The target is thioredoxin-dependent peroxiredoxin.

Target sequence: MIASGSQAPSFSLPGTDGNSIGRYDLSEYTEKGTVVLLFYPFDFSPVCTAELCGFRDSEWLTFTPDLDVFGVSTDSAFAHRTFIQQNDLPFPLLSDRDGRVSEQYGVLYEELEGHPNVSKRAVFVIDDDRTVQYAWEADEYTIDPDIDEVHRAVEELASVEV

Starting binder sequence: SIKEYEEEIAFLLALMETYFSQLKKVFAEDGDSPAGKARMKELRRMGIATKHRLHEVKAMKKAAEAQ

Folding the sequences together gives this model.
């Protein structure tokens, strides 16, 4: 896993907000403010559903003006669209189909549950200089992130912003 | 004009704050009912749309400043 203080690798990935499939470039969003990346193994799995719905139910994600949140897995953007729609997820999901972005972030399983190229469960908070300010990786893929800890990391960036 | 963009940005920020406040109120008063859940879903949708518009206007302001 890349460490806090590192430059976040840039990327351009297909993804969806639940309506249309488009392309998402990390640097376009870091130019606007803080980015949170939520890496996770599988759409529709119970643990991944609970994690993403927990972030949805956290009121601060949607209503923080200079914050963008993206989920990332190796599922297709078509699977992502249905997953968003079924769970009313308020943030886009990005398709790292070949696992290259997950690998660049150091959060790729070569194989999990018979599936090649699966993203690990991880969270990165990235500032407007594309510097990683918070990095967390689950010890086991069934362990959810601490949403309050992520929130505090985001708040610390807002309090230093000029 | 740049001034018109700045005024719209201020309005959109205030609108996001209003939606957030309304969502918290619905959660506290009616968060478990089907009607309350539907209202919170709508407020989240409006917050997302407002944030998208905010980003668009900020980009238009930046482009105007570069001219």
């Amino acid at each position: 896993m890349i460490a806090s203080g590192s430059q976040a690798p840039s990327f351009s990935l297909p993804g969806t907000d639940g309506n249309s499939i488009g392309r998402y470039d990390l640097s376009e969003y870091t130019e606007k403010g803080t980015v949170v990346l939520l890496f996770y193994p599988f759409d529709f799995s119970p643990v991944c559903t609970a994690e993403l719905c927990g972030f949805r139910d956290s009121e601060w994600l949607t209503f923080t003006p200079d914050l963008d949140v993206f989920g990332v897995s190796t599922d297709s953007a078509f699977a992502h669209r249905t997953f968003i729609q079924q769970n009313d997820l308020p943030f886009p999901l990005l398709s790292d189909r070949d696992g290259r972005v997950s690998e660049q972030y150091g959060v790729l399983y070569e194989e999990l549950e018979g599936h090649p190229n699966v993203s690990k469960r991880a969270v990165f908070v990235i500032d407007d200089d594309r510097t990683v300010q918070y990095a967390w990786e689950a010890d086991e893929y069934t362990i959810d992130p601490d949403i309050d800890e992520v929130h505090r990391a985001v708040e610390e960036l807002a309090s230093v912003e000029v | 004009s740049i001034k018109e963009y700045e005024e719209e940005i201020a309005f959109l920020l205030a609108l996001m704050e209003t939606y957030f406040s309304q969502l918290k109120k619905v959660f506290a008063e009616d968060g478990d009912s089907p009607a309350g859940k539907a209202r919170m879903k709508e407020l989240r949708r409006m917050g997302i749309a407002t944030k998208h518009r905010l980003h668009e206007v900020k980009a238009m302001k930046k482009a105007a400043e570069a001219q």

All structures and outcomes here are computed predictions, and none has been checked by experiment.

Trial 1. The starting binder is the first template, the design to beat. What does the replacement G47L do in its second helix?

Result: Predicted affinity is much lower. Binder G47 only grazes target T62 and F63, and with leucine there the binder cannot be placed reliably. Glycine probably allows a close approach that a bulky side chain blocks.

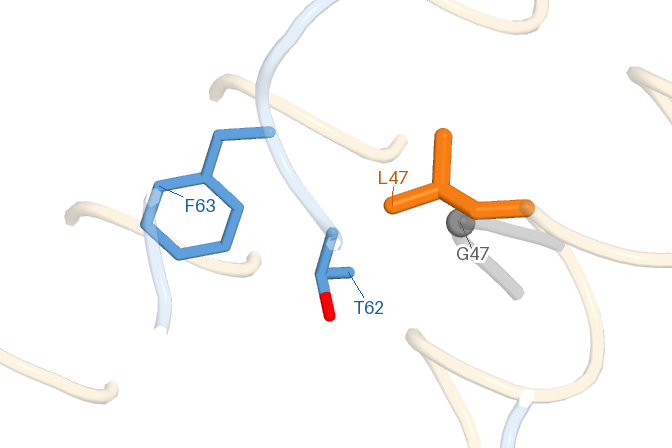
G47L beside target T62 and F63, with the old side chain in gray, the new one in orange and target residues in blue. Each close-up shows one of several predicted models, with close polar atoms joined by dashes; the text goes by what most predictions agree on, which may be fewer bonds.

Trial 2. How does G47M fare at the same binder position?

Result: It is predicted to impair binding severely, and no dependable complex emerges. Methionine is more flexible than leucine, but apparently still too large for the space beside target T62 and F63.

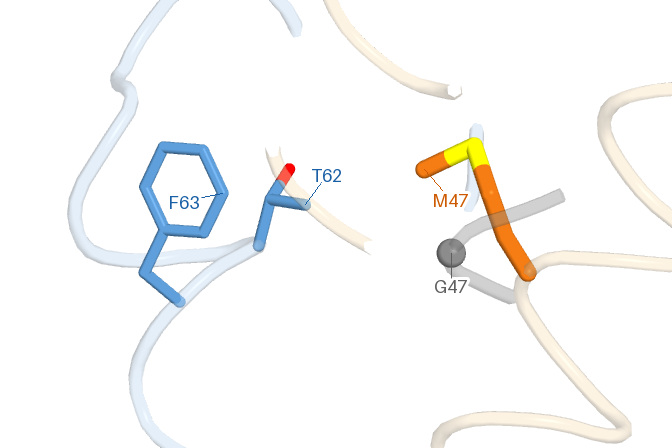
G47M with target T62 and F63.

Trial 3. What follows from F20I in the binder's first helix?

Result: The modelled interface deteriorates. Binder F20 rests against target E59 and F63, whereas isoleucine reaches only F63. Binder M16 and H55 also lose their contacts with target P65. Isoleucine branches close to the backbone, which may shift how this helix sits.

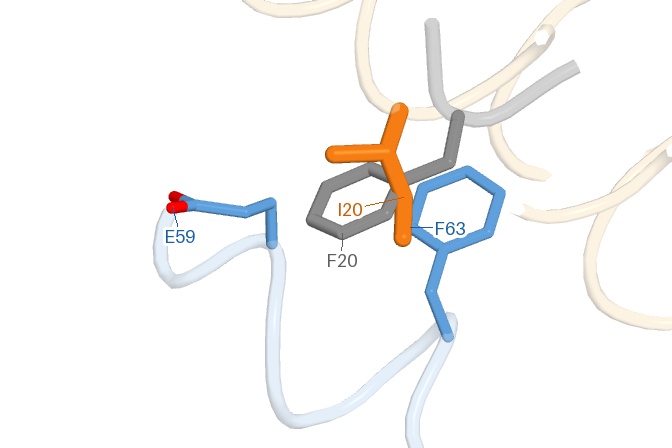
F20I with target E59 and F63.

Trial 4. What is the effect of R44V in the binder's second helix?

Result: Predicted affinity is lower. Binder R44 lies near target R56, another positive charge. Valine removes that possible repulsion, yet leaves the binder's placement uncertain, suggesting that arginine offers something a short hydrophobic side chain cannot.

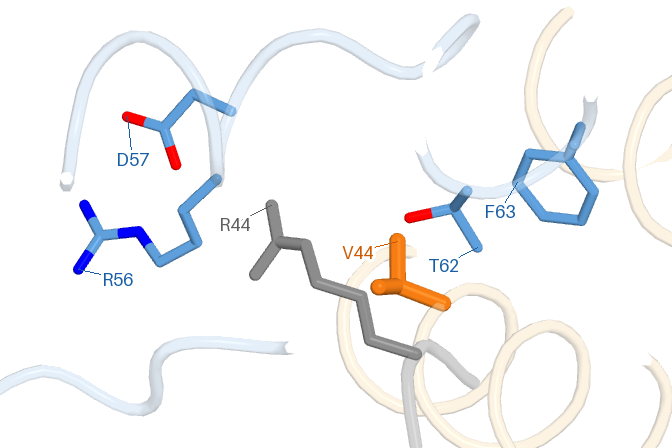
R44V with target R56, D57, T62 and F63.

Trial 5. How does the binder respond to an aromatic ring there, with R44Y?

Result: This too is predicted to impair binding. The like-charge pairing with target R56 is gone, but there is no trustworthy arrangement to inspect. Bulk alone does not seem to substitute for arginine.

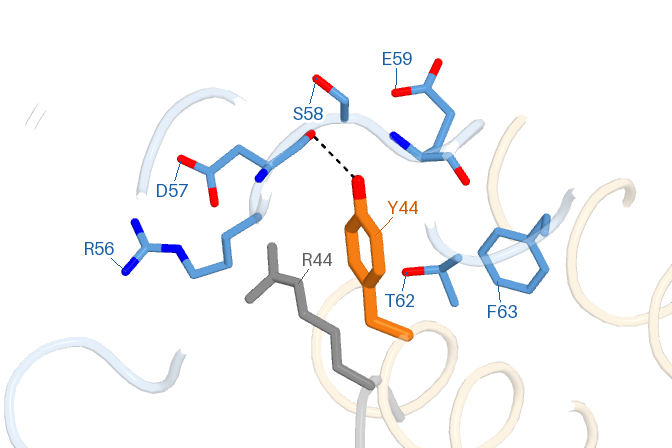
R44Y with target R56 to E59, T62 and F63.

Trial 6. What does L23Y do in the binder's first helix?

Result: Predicted affinity is higher, and L23Y enters the template. Tyrosine keeps leucine's contacts with target E59 and F63 and adds a hydrogen bond to the backbone of target D57. A ring tipped with a hydroxyl likely suits this spot because it can satisfy both a nonpolar surface and a polar backbone group.

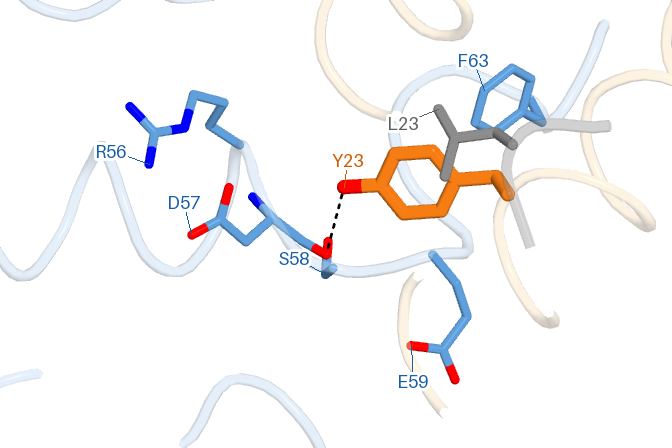
L23Y with target R56 to E59 and F63.

Trial 7. What happens when R44G removes a side chain from the binder?

Result: The modelled interface deteriorates sharply. In the current template, binder R44 lies against target R56 and P90 and forms a salt bridge with target D57. Glycine merely brushes target T62 and F63. Binder Y23 also loses its hydrogen bond and binder Y19 its contact with target F63, while a new contact between binder H55 and target Y29 evidently fails to compensate.

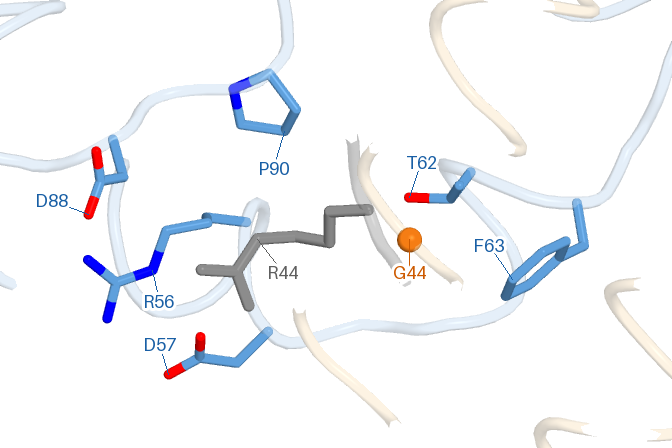
R44G with target R56, D57, T62, F63, D88 and P90.

Trial 8. How does K51L fare in the binder's second helix?

Result: Predicted affinity is far lower. Binder K51 donates hydrogen bonds to the target backbone at T62, T64 and L67. Leucine's side chain cannot do this, and the variant finds no reliable position, so the lysine's amino group probably anchors the binder to this stretch.

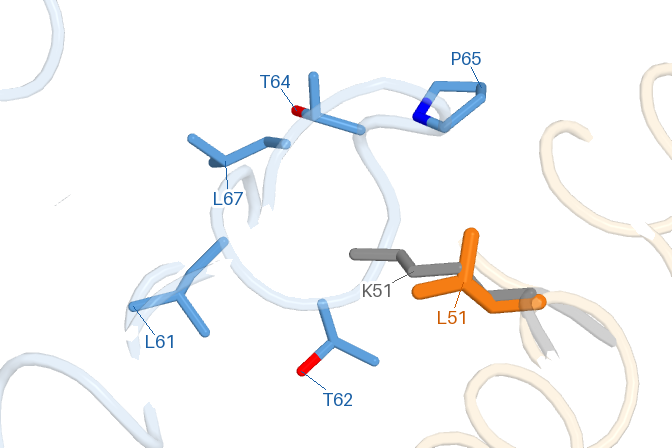
K51L laid onto the template's pose, with target L61, T62, T64, P65 and L67.

Trial 9. What comes of the small, polar replacement R44T in the binder?

Result: It is predicted to impair binding. Threonine touches target T62 in place of arginine's partners R56, D57 and P90. Binder Y23 loses its hydrogen bond, and binder K41 no longer nestles against target D88. Threonine presumably lacks both the reach and the charge that serve here.

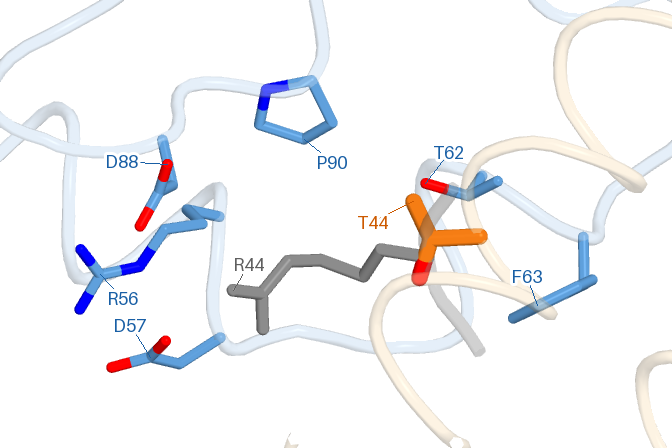
R44T with target R56, D57, T62, F63, D88 and P90.

Trial 10. What does R44Y do now that the template carries Y23?

Result: Predicted affinity is much lower, and the binder's position becomes uncertain. Tyrosine cannot reproduce arginine's salt bridge with target D57. Arginine's favorable contacts seem to outweigh any repulsion from target R56.

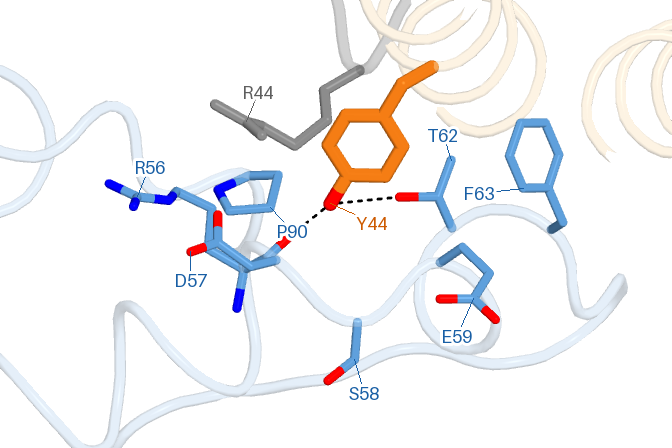
R44Y with target R56 to E59, T62, F63 and P90.

Trial 11. How does the binder respond to K51Y?

Result: The modelled interface deteriorates greatly, leaving no credible complex. Tyrosine can donate a hydrogen bond, but its rigid ring and neutral hydroxyl probably cannot engage the backbone of target T62, T64 and L67 as lysine's charged tip does.

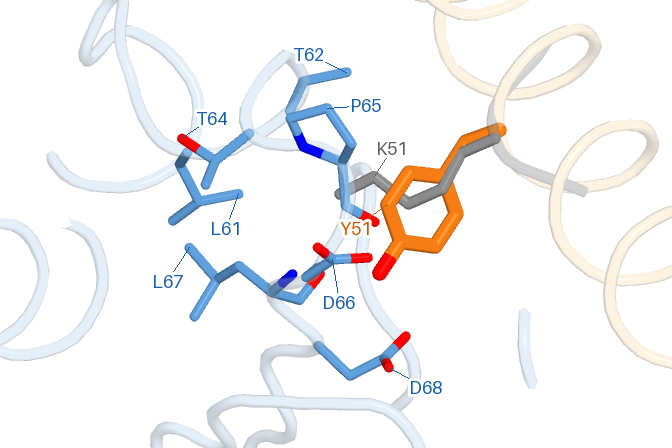
K51Y laid onto the template's pose, with target L61, T62 and T64 to D68.

Trial 12. What is the effect of I48V in the binder's second helix?

Result: It is predicted to improve binding, and the template now carries L23Y and I48V. Both isoleucine and valine sit against target P90, so the contacts do not explain the gain. The smaller side chain may simply fit more comfortably.

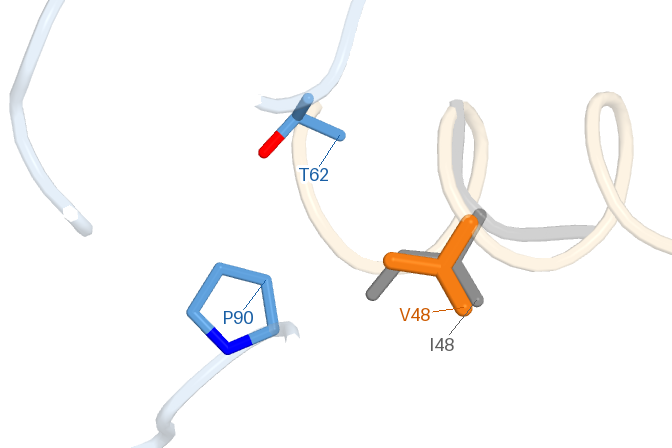
I48V with target T62 and P90.

Trial 13. What follows from Y19W in the binder's first helix?

Result: Predicted affinity is essentially unchanged, so the template keeps Y19. Either ring leans on target F63, and the larger tryptophan finds no additional partner.

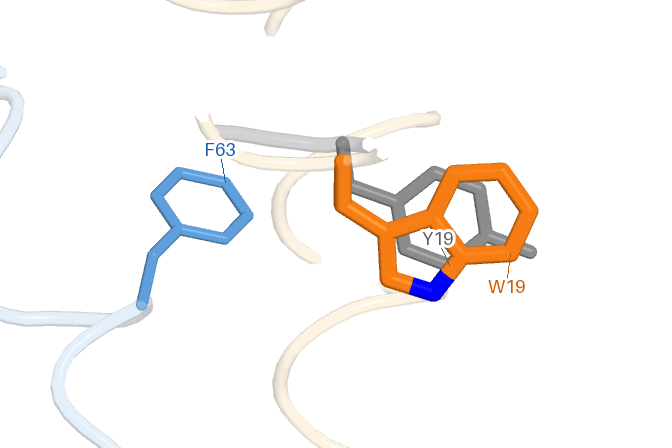
Y19W with target F63.

Trial 14. How does Y23P fare, one turn along the same binder helix?

Result: It is predicted to impair binding severely. Proline still meets target E59 and F63 but gives up the hydrogen bond to target D57. Binder F20 gains a contact with target W60, while binder K24 loses target E59 and binder H55 loses its bond to the target P65 backbone. Proline may also distort the helix, which could account for these wider changes.

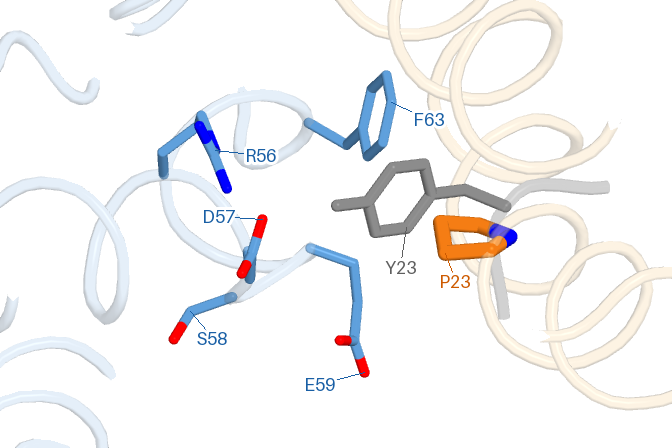
Y23P with target R56 to E59 and F63.

Trial 15. What does L54E do in the binder's second helix?

Result: Predicted affinity is far lower. Binder L54 covers target P65, whereas glutamate abandons that contact and brings a negative charge near target D66. Binder H55 trades its bond to the target P65 backbone for one to target D68, and binder K62 gains a salt bridge with target E31. Lost hydrophobic contact and added repulsion likely outweigh those gains.

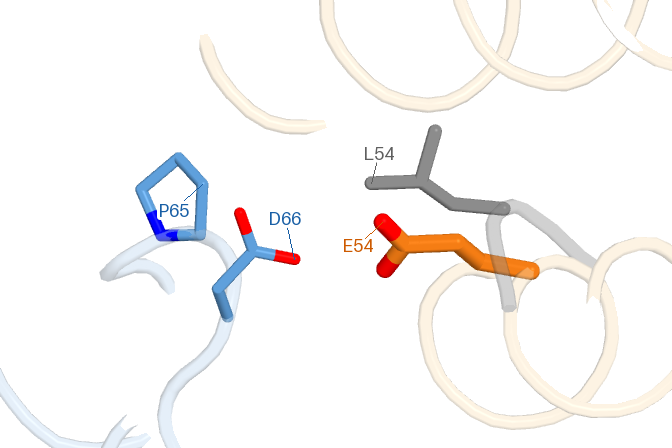
L54E with target P65 and D66.

Trial 16. What comes of F20K in the binder's first helix?

Result: The modelled interface improves, and F20K joins L23Y and I48V in the template. Like phenylalanine, lysine lies along target E59 and F63, and binder Y23 now also rests against target D57. A flexible, unbranched chain may let the helix settle better. No salt bridge with target E59 appears.

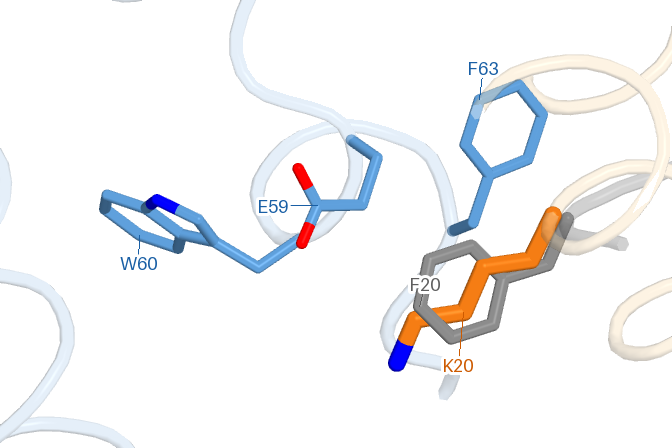
F20K with target E59, W60 and F63.

Trial 17. What happens when K20E reverses that charge on the binder?

Result: Predicted affinity stays about the same, and the template retains K20. Glutamate keeps the contact with target F63 but not with E59. This suggests that neither positive charge nor touching E59 is essential here, and that flexibility matters more.

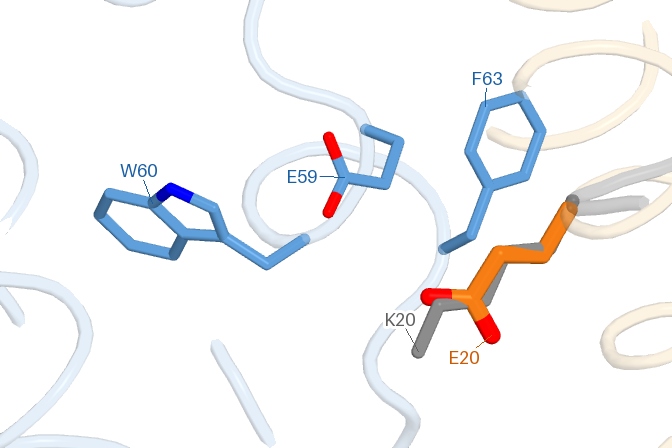
K20E with target E59, W60 and F63.

Trial 18. How does the template respond to Y23L, which restores the starting residue?

Result: Predicted affinity is much lower. Leucine still touches target E59 and F63 but loses both the close contact with target D57 and the hydrogen bond to its backbone. With no other contacts changing, tyrosine's advantage most likely lies in reaching D57.

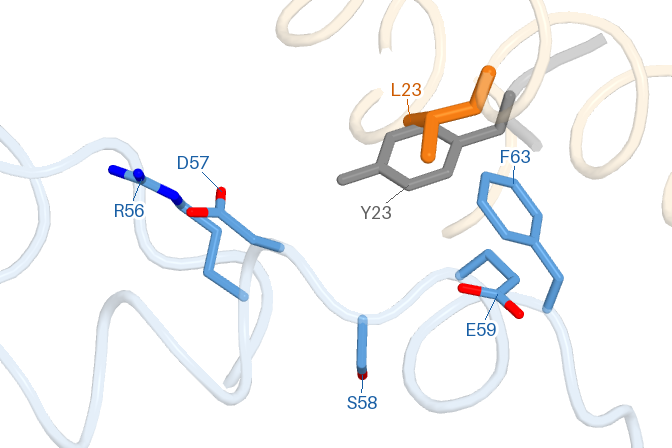
Y23L with target R56 to E59 and F63.

The best design overall carries F20K, L23Y and I48V. Its predicted affinity is far higher than that of the starting binder, and its interface is modelled with confidence.

Final binder sequence: SIKEYEEEIAFLLALMETYKSQYKKVFAEDGDSPAGKARMKELRRMGVATKHRLHEVKAMKKAAEAQ

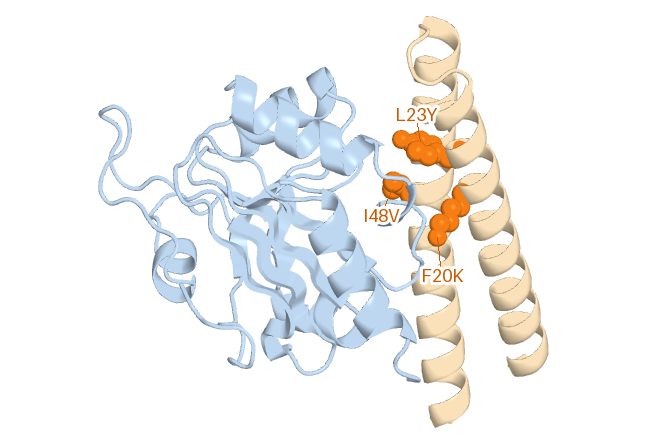
The whole final complex, with the target in pale blue, the binder in pale orange and the side chains changed by F20K, L23Y and I48V as orange spheres.

The predictions favor a binder whose first helix covers target F63, using M16, Y19, K20 and Y23. Binder position 23 does best with tyrosine, whose hydroxyl can reach the target D57 backbone. Position 19 accepts tyrosine or tryptophan, and position 20 prefers a flexible side chain of either charge.

On the binder's second helix, they favor arginine at 44 to pair with target D57, glycine at 47 beside target T62 and F63, and a compact valine at 48 against target P90. Lysine at 51 bonds to the target backbone at L61, T62, T64 and L67, and a hydrophobic leucine at 54 covers target P65. Binder K41 and K58 add salt bridges with target D88 and D66 respectively, though neither is varied here.

The binder replacements to avoid, by these predictions, are bulk at 47, uncharged residues at 44 or 51, isoleucine at 20, proline or leucine at 23, and a negative charge at 54.